# Side-chain substitutions in a nanobody against a Pseudomonas DUF6966 protein

The target was a DUF6966 domain-containing protein from Pseudomonas, possibly a single domain of it, and the binder was a 120-residue nanobody (VHH). All structures and binding effects reported here were computed, not measured in a laboratory.

Target sequence: MKDIRKISTTLARTAELLRTFGHPQWVDRLEECSLALPQDTAYAFSRLMSLYGGMGSINDVVLYENAKPLLDENNELQGLLSVLHQLCAGSH

Starting nanobody: QVQLQESGGGLVQPGGSLRLSCAASGSTFPFNVMGWYRQDPGKGRELVALINLSGYALYAGSVKGRFTISRDNAKNTVYLEMSSLKPEDTAVYYCNAVRYTRGGTLEEFWGQGTQVTVSS

Predicted complex (target, then binder):
């Protein structure tokens, strides 16, 4: 059984970073996944996993503010995306 | 080691055109974002244009409509096509590239710069 509470919390923080730094298209995709979680976890996980991999995927996003790439916020984003991937990929 | 090498700068008349290139060496992976910044003497660097892996470009307002950024991911190269050049475009232009390490931390690299001079 996957930890739905942790997945939801991690999704929310990920969306918050992306919204704050101007990535509304990614926020929309994450919120779609979040809304599906309570009812259809398999659908939500499939949609979430589809955001990863390939060139230009959510993994490739770099957050900027005032024309400068952020350090701490990008490191946090990558950590959150890694945690989400691990939680949703369902190792075992 | 990653090295960024700019080329294509020079002296040009107002209204003229130049094409800047920046080739990256020392990396087997495409960079997450590549771009161009410029710097007047005694000032900080200002953004000119950025381009991500999907080809989405972002421009400073002062150059929008006159400059075009593009990239060739197979060659790890970013280009800046500059047209309708004005004296205020005179600056040292720096190539910039950022990527995530395998561990998920951001790395940033800068070129040495190429001079663009638009005669007044």
């Amino acid at each position: 059984m996957k930890d739905i509470r942790k997945i939801s919390t991690t999704l929310a923080r990920t969306a918050e970073l992306l919204r704050t730094f101007g990535h509304p298209q990614w926020v929309d995709r994450l919120e779609e996944c979040s809304l599906a979680l309570p009812q259809d976890t398999a659908y939500a996980f499939s949609r979430l996993m589809s955001l990863y991999g390939g060139m230009g995927s959510i993994n490739d996003v770099v957050l900027y503010e005032n024309a400068k790439p952020l350090l701490d916020e990008n490191n946090e984003l990558q950590g959150l995306l890694s945690v989400l991937h691990q939680l949703c990929a369902g190792s075992h | 080691q990653v090295q960024l090498q700019e080329s294509g700068g020079g002296l040009v008349q107002p209204g003229g055109s130049l094409r800047l290139s920046c080739a990256a060496s020392g990396s087997t992976f495409p960079f997450n974002v590549m771009g161009w910044y410029r710097q007047d003497p005694g000032k900080g660097r200002e953004l000119v244009a950025l381009i991500n892996l999907s080809g989405y470009a972002l421009y400073a307002g002062s150059v929008k409509g006159r400059f075009t950024i593009s990239r060739d991911n197979a060659k790890n190269t970013v280009y800046l096509e500059m047209s309708s050049l004005k004296p205020e475009d005179t600056a040292v232009y720096y190539c910039n590239a950022v990527r995530y390490t395998r561990g998920g931390t951001l790395e940033e690299f800068w070129g040495q710069g190429t001079q663009v001079t638009v005669s007044s």

The site ran from target M55 to Q78, across loop residues such as V62, Y64 and P69 and helical residues such as D60, N74 and N75. All three nanobody CDRs and two framework residues touched it. Numbering is sequential along each chain, not by an antibody scheme. Each step modified the incumbent, the best design up to that point.

## 1. L106->N

Carrying L106->N, the binder was predicted to interact far more weakly than the incumbent. In CDR3, L106 had rested against target V62 and N74, with a backbone hydrogen bond to N75. The variant could not be placed reliably. Asparagine keeps the backbone groups, so the loss of nonpolar packing was the likelier cause.

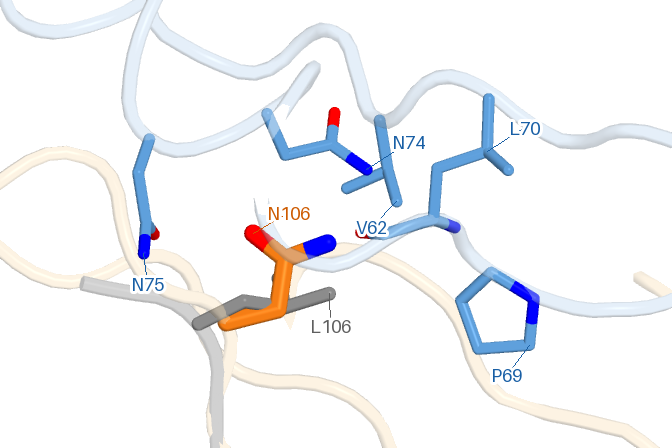
L106->N overlaid on the earlier pose near target V62, N74 and N75, with the old side chain gray, the new one orange and target residues blue. Each close-up shows one of several predicted models, with close polar atoms joined by dashes; the text counts only contacts that most of the models share.

## 2. L50->W

Predicted affinity for the L50->W variant dropped sharply. L50, in CDR2, had lain against the ring of target Y64. Tryptophan can pair well with aromatic rings, but no dependable complex emerged, suggesting that its rigid bulk did not fit.

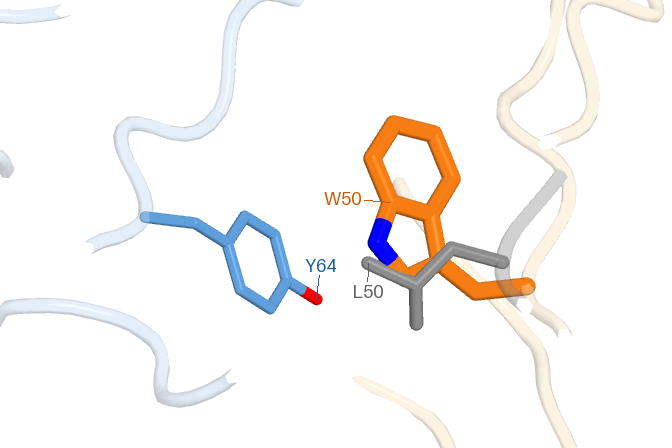
L50->W beside target Y64.

## 3. E108->Q

The binder was modified through E108->Q, and its modelled affinity fell steeply. This CDR3 glutamate had packed against target P69, and the variant's binding mode was uncertain. Glutamine is similar in size but neutral, so the charge may have mattered, although the contact with proline did not explain why.

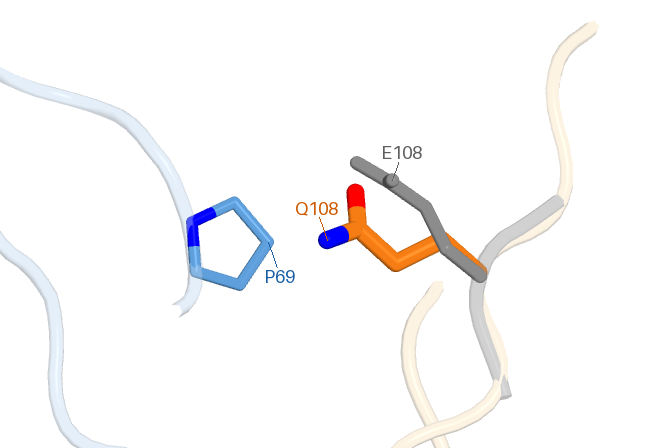
E108->Q overlaid on the earlier pose beside target P69.

## 4. Y100->A/T105->L

There was reason to expect that Y100->A/T105->L made binding much weaker. In CDR3, Y100 had hydrogen-bonded to target N74 and the V61 backbone while packing against V61, V62, N74 and Q78. T105 had touched target N75. No credible pose remained. Alanine removes both ring and hydroxyl, but this step could not separate the two substitutions.

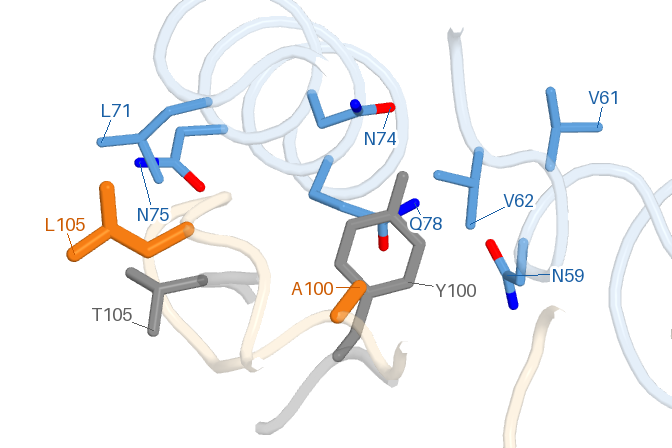
Y100->A/T105->L overlaid on the earlier pose near target V61, V62, N74, N75 and Q78.

## 5. Y100->V

Y100->V was evaluated next, giving a far looser predicted binder than the incumbent. The model could not settle on an arrangement. Valine is nonpolar, but it lacks a hydroxyl and was probably too short to bridge target V61 and N74 as tyrosine had.

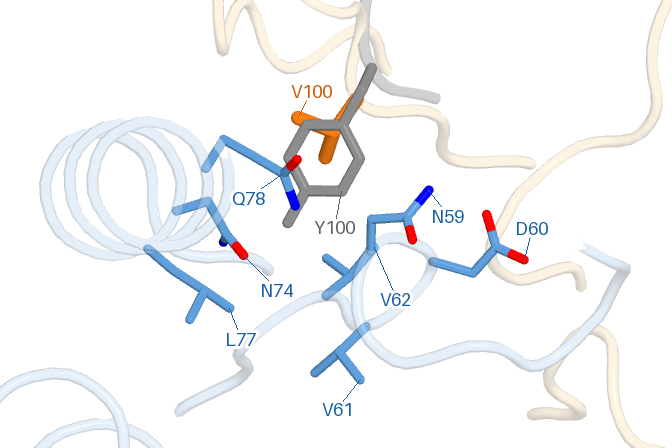
Y100->V among target V61, V62, N74 and Q78.

## 6. V98->L

In silico, the V98->L variant's affinity declined greatly relative to the incumbent. V98, in CDR3, had sat against target V62 and P69, and the variant had no well-defined pose. Leucine preserves the nonpolar character while adding a carbon and moving the branch point, which suggested a close steric fit.

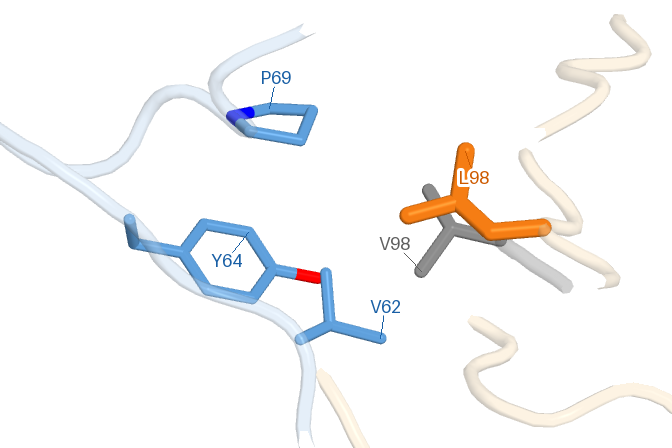
V98->L near target V62, Y64 and P69.

## 7. L50->M

With L50->M, the binder's computed interaction was stronger than the incumbent's, and the substitution was carried forward. Methionine packed against target Y64 as leucine had, while binder T105 lost its packing on target N75. These contacts did not explain the gain. A flexible, sulfur-containing chain may have fitted the ring better than branched leucine or bulky tryptophan.

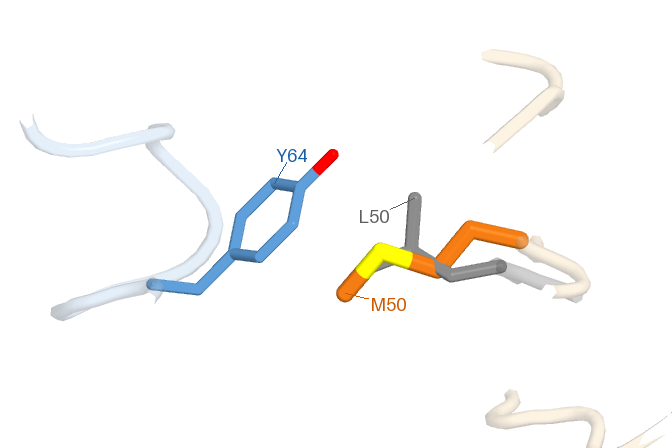
L50->M beside target Y64.

## 8. L53->R/L58->D

Predicted affinity for the L53->R/L58->D variant went up, and it became the incumbent. Both positions lie in CDR2. Arginine kept leucine's packing against target M55 and D60 and added a salt bridge to D60, as its long stem and charged tip allow. Position 58 made no lasting target contact before or after. The salt bridge was a plausible source of the gain, but neither substitution was tested alone.

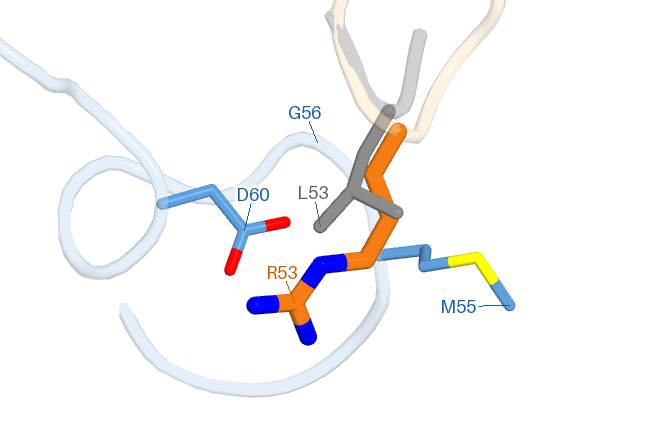
L53->R near target M55, G56 and D60.

## 9. R53->D

After modification through R53->D, the binder's expected affinity fell sharply. Aspartate still touched target M55 and D60, but the salt bridge gave way to a pair of neighboring negative charges. With packing partners unchanged, the result pointed to charge complementarity as important here.

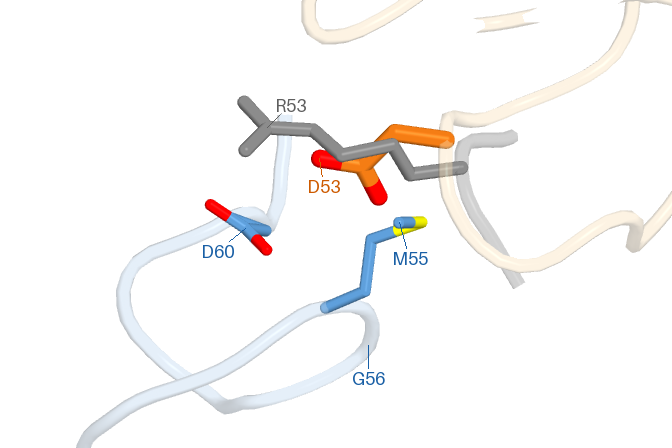
R53->D near target M55, G56 and D60.

## 10. L106->R

L106->R was expected to make binding much weaker. In the incumbent, L106 now packed against target V62 and P69 and retained its backbone hydrogen bond to N75. The variant could not be positioned with confidence. Those nonpolar neighbors offered no counter-charge, which probably made arginine costly to accommodate.

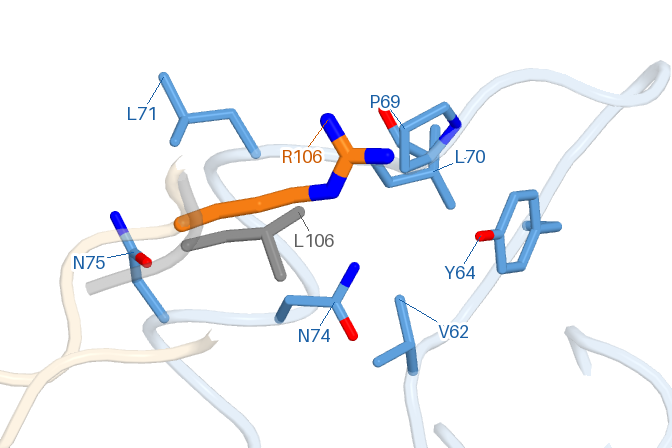
L106->R overlaid on the earlier pose near target V62, P69 and N75.

## 11. L106->S

Evaluation of L106->S gave a far looser binder in the model, with no trustworthy pose. Serine is small and polar, and probably could not replace leucine's packing on target V62 and P69. Together with asparagine and arginine, it suggested that this position needed nonpolar bulk.

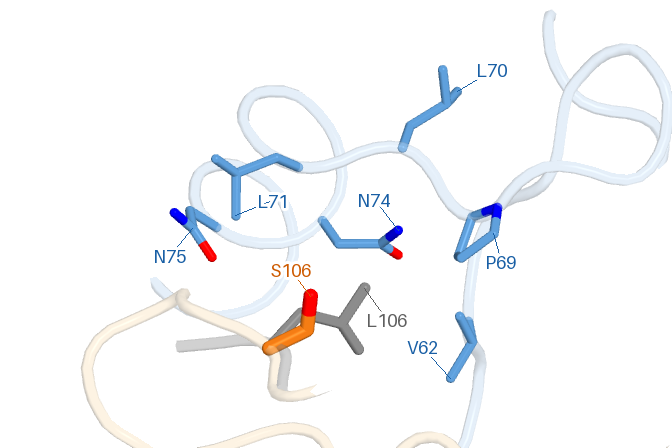
L106->S overlaid on the earlier pose near target V62, P69 and N75.

## 12. T105->L

In silico, the T105->L variant's affinity improved over the incumbent, and the substitution was retained. Threonine had only grazed target N75, whereas the longer leucine packed against it. Binder L106 also gained contact with target L71, so a closer fit of this stretch of CDR3 may have contributed. By inference, Y100->A was the likelier cause of the loss in step 4, although the background had since changed.

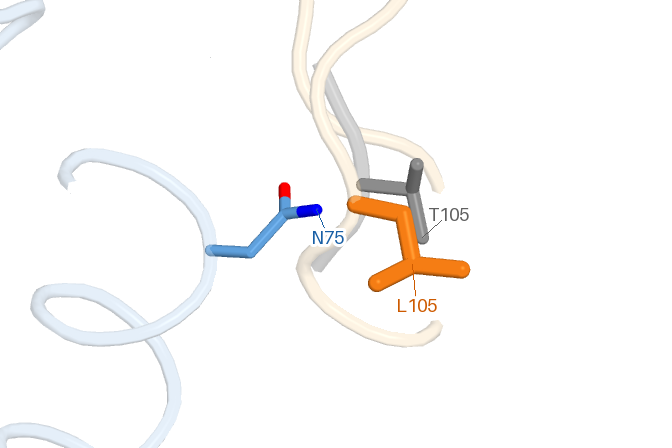
T105->L beside target N75.

## 13. Y100->G/L105->Y

Carrying Y100->G/L105->Y, the binder formed a much weaker predicted interaction than the incumbent, and its placement was unresolved. Glycine removed the side chain that had linked target V61, V62, N74 and Q78, while tyrosine replaced the leucine on N75. The loss of Y100 could have sufficed, so the effect of tyrosine at 105 remained unknown.

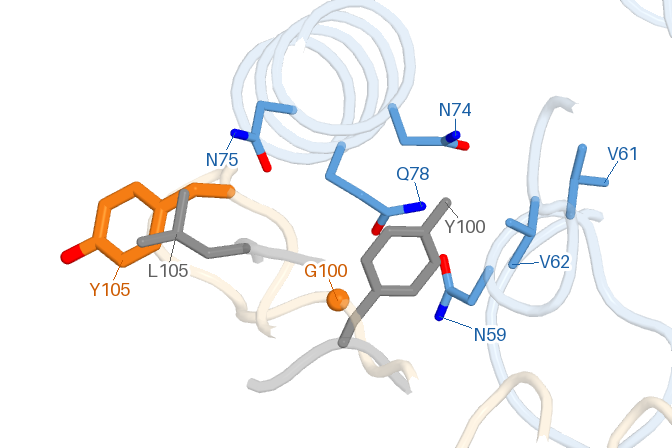
Y100->G/L105->Y near target V61, V62, N74, N75 and Q78.

## 14. Y100->S

Predicted affinity for the Y100->S variant went down steeply, and no reliable complex was obtained. Serine keeps a hydroxyl but holds it close to the backbone. Reaching target V61 and N74, and packing on V62 and Q78, apparently required a larger side chain.

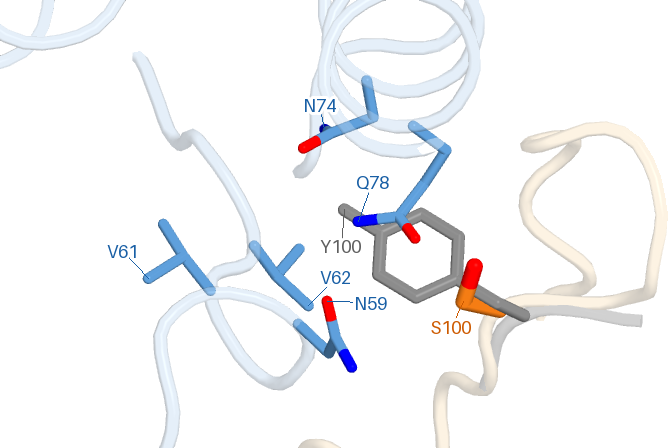
Y100->S overlaid on the earlier pose near target V61, V62, N74 and Q78.

## 15. E108->P

The binder was altered through E108->P, and its computed affinity fell far below the incumbent's. Glutamate had packed on target P69, and the variant's contacts could not be established. Proline may have distorted the end of CDR3, but like glutamine it also removed the negative charge, a possible common cause.

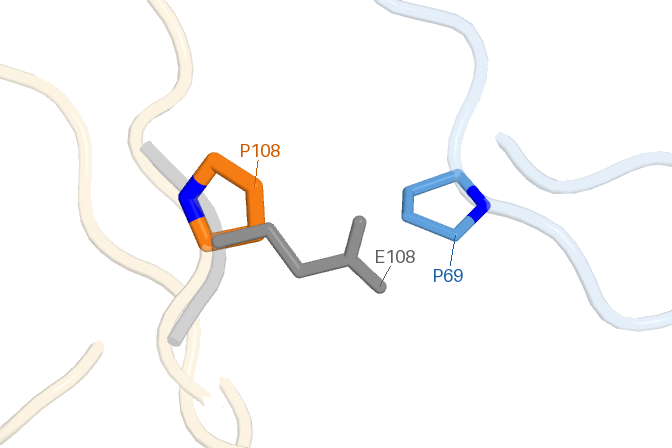
E108->P beside target P69.

## 16. Y100->I

There was reason to expect that Y100->I made binding weaker, though less drastically than the other replacements of this tyrosine. Isoleucine kept the contact with target Q78 but lost both hydrogen bonds and the packing on V62 and N74. Binder R53 also stopped packing against target D60. Nonpolar bulk thus seemed to replace only part of tyrosine's role.

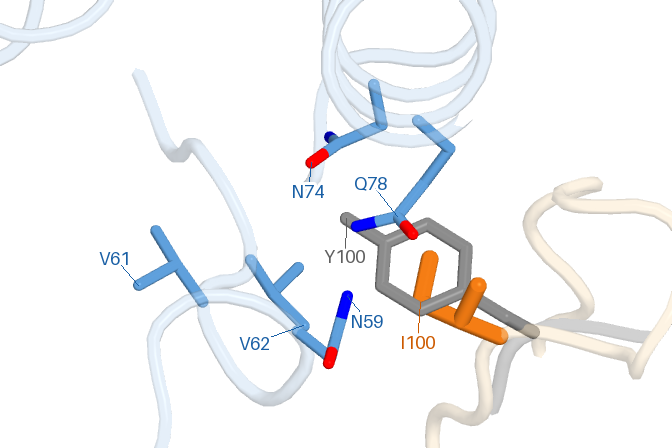
Y100->I among target V61, V62, N74 and Q78.

## Final design and site requirements

The best design came from step 12 and carried L50->M/L53->R/L58->D/T105->L. It had a confidently modelled interface and was predicted to bind far better than the starting nanobody.

Final nanobody: QVQLQESGGGLVQPGGSLRLSCAASGSTFPFNVMGWYRQDPGKGRELVAMINRSGYADYAGSVKGRFTISRDNAKNTVYLEMSSLKPEDTAVYYCNAVRYTRGGLLEEFWGQGTQVTVSS

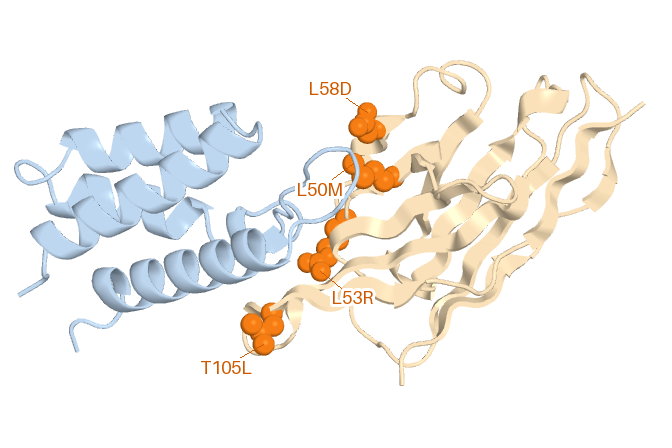
The final complex, with the target pale blue, the binder pale orange and side chains that differ from the start as orange spheres.

Several binder contacts in the final model were never varied. N32, Y37 and S54 hydrogen-bonded to the backbones of target D60, A67 and G56, respectively. N32 also packed on target V62, V33 on V62 and Y64, and L47 on A67.

In CDR3, the predictions favored tyrosine at 100, whose ring and hydroxyl tied the target's V61 and V62 to its N74 and Q78. Around it they favored compact valine at 98 against target V62 and P69, leucine at 105 against N75, leucine at 106 against L71 and N74, and glutamate at 108 beside P69. In CDR2 they favored flexible methionine at 50 against target Y64 and arginine at 53 opposite D60, with the role of aspartate at 58 unresolved.

The predictions argued against smaller side chains at 100, polar or charged ones at 106, added bulk at 98, tryptophan at 50, glutamine or proline at 108, and a negative charge facing target D60.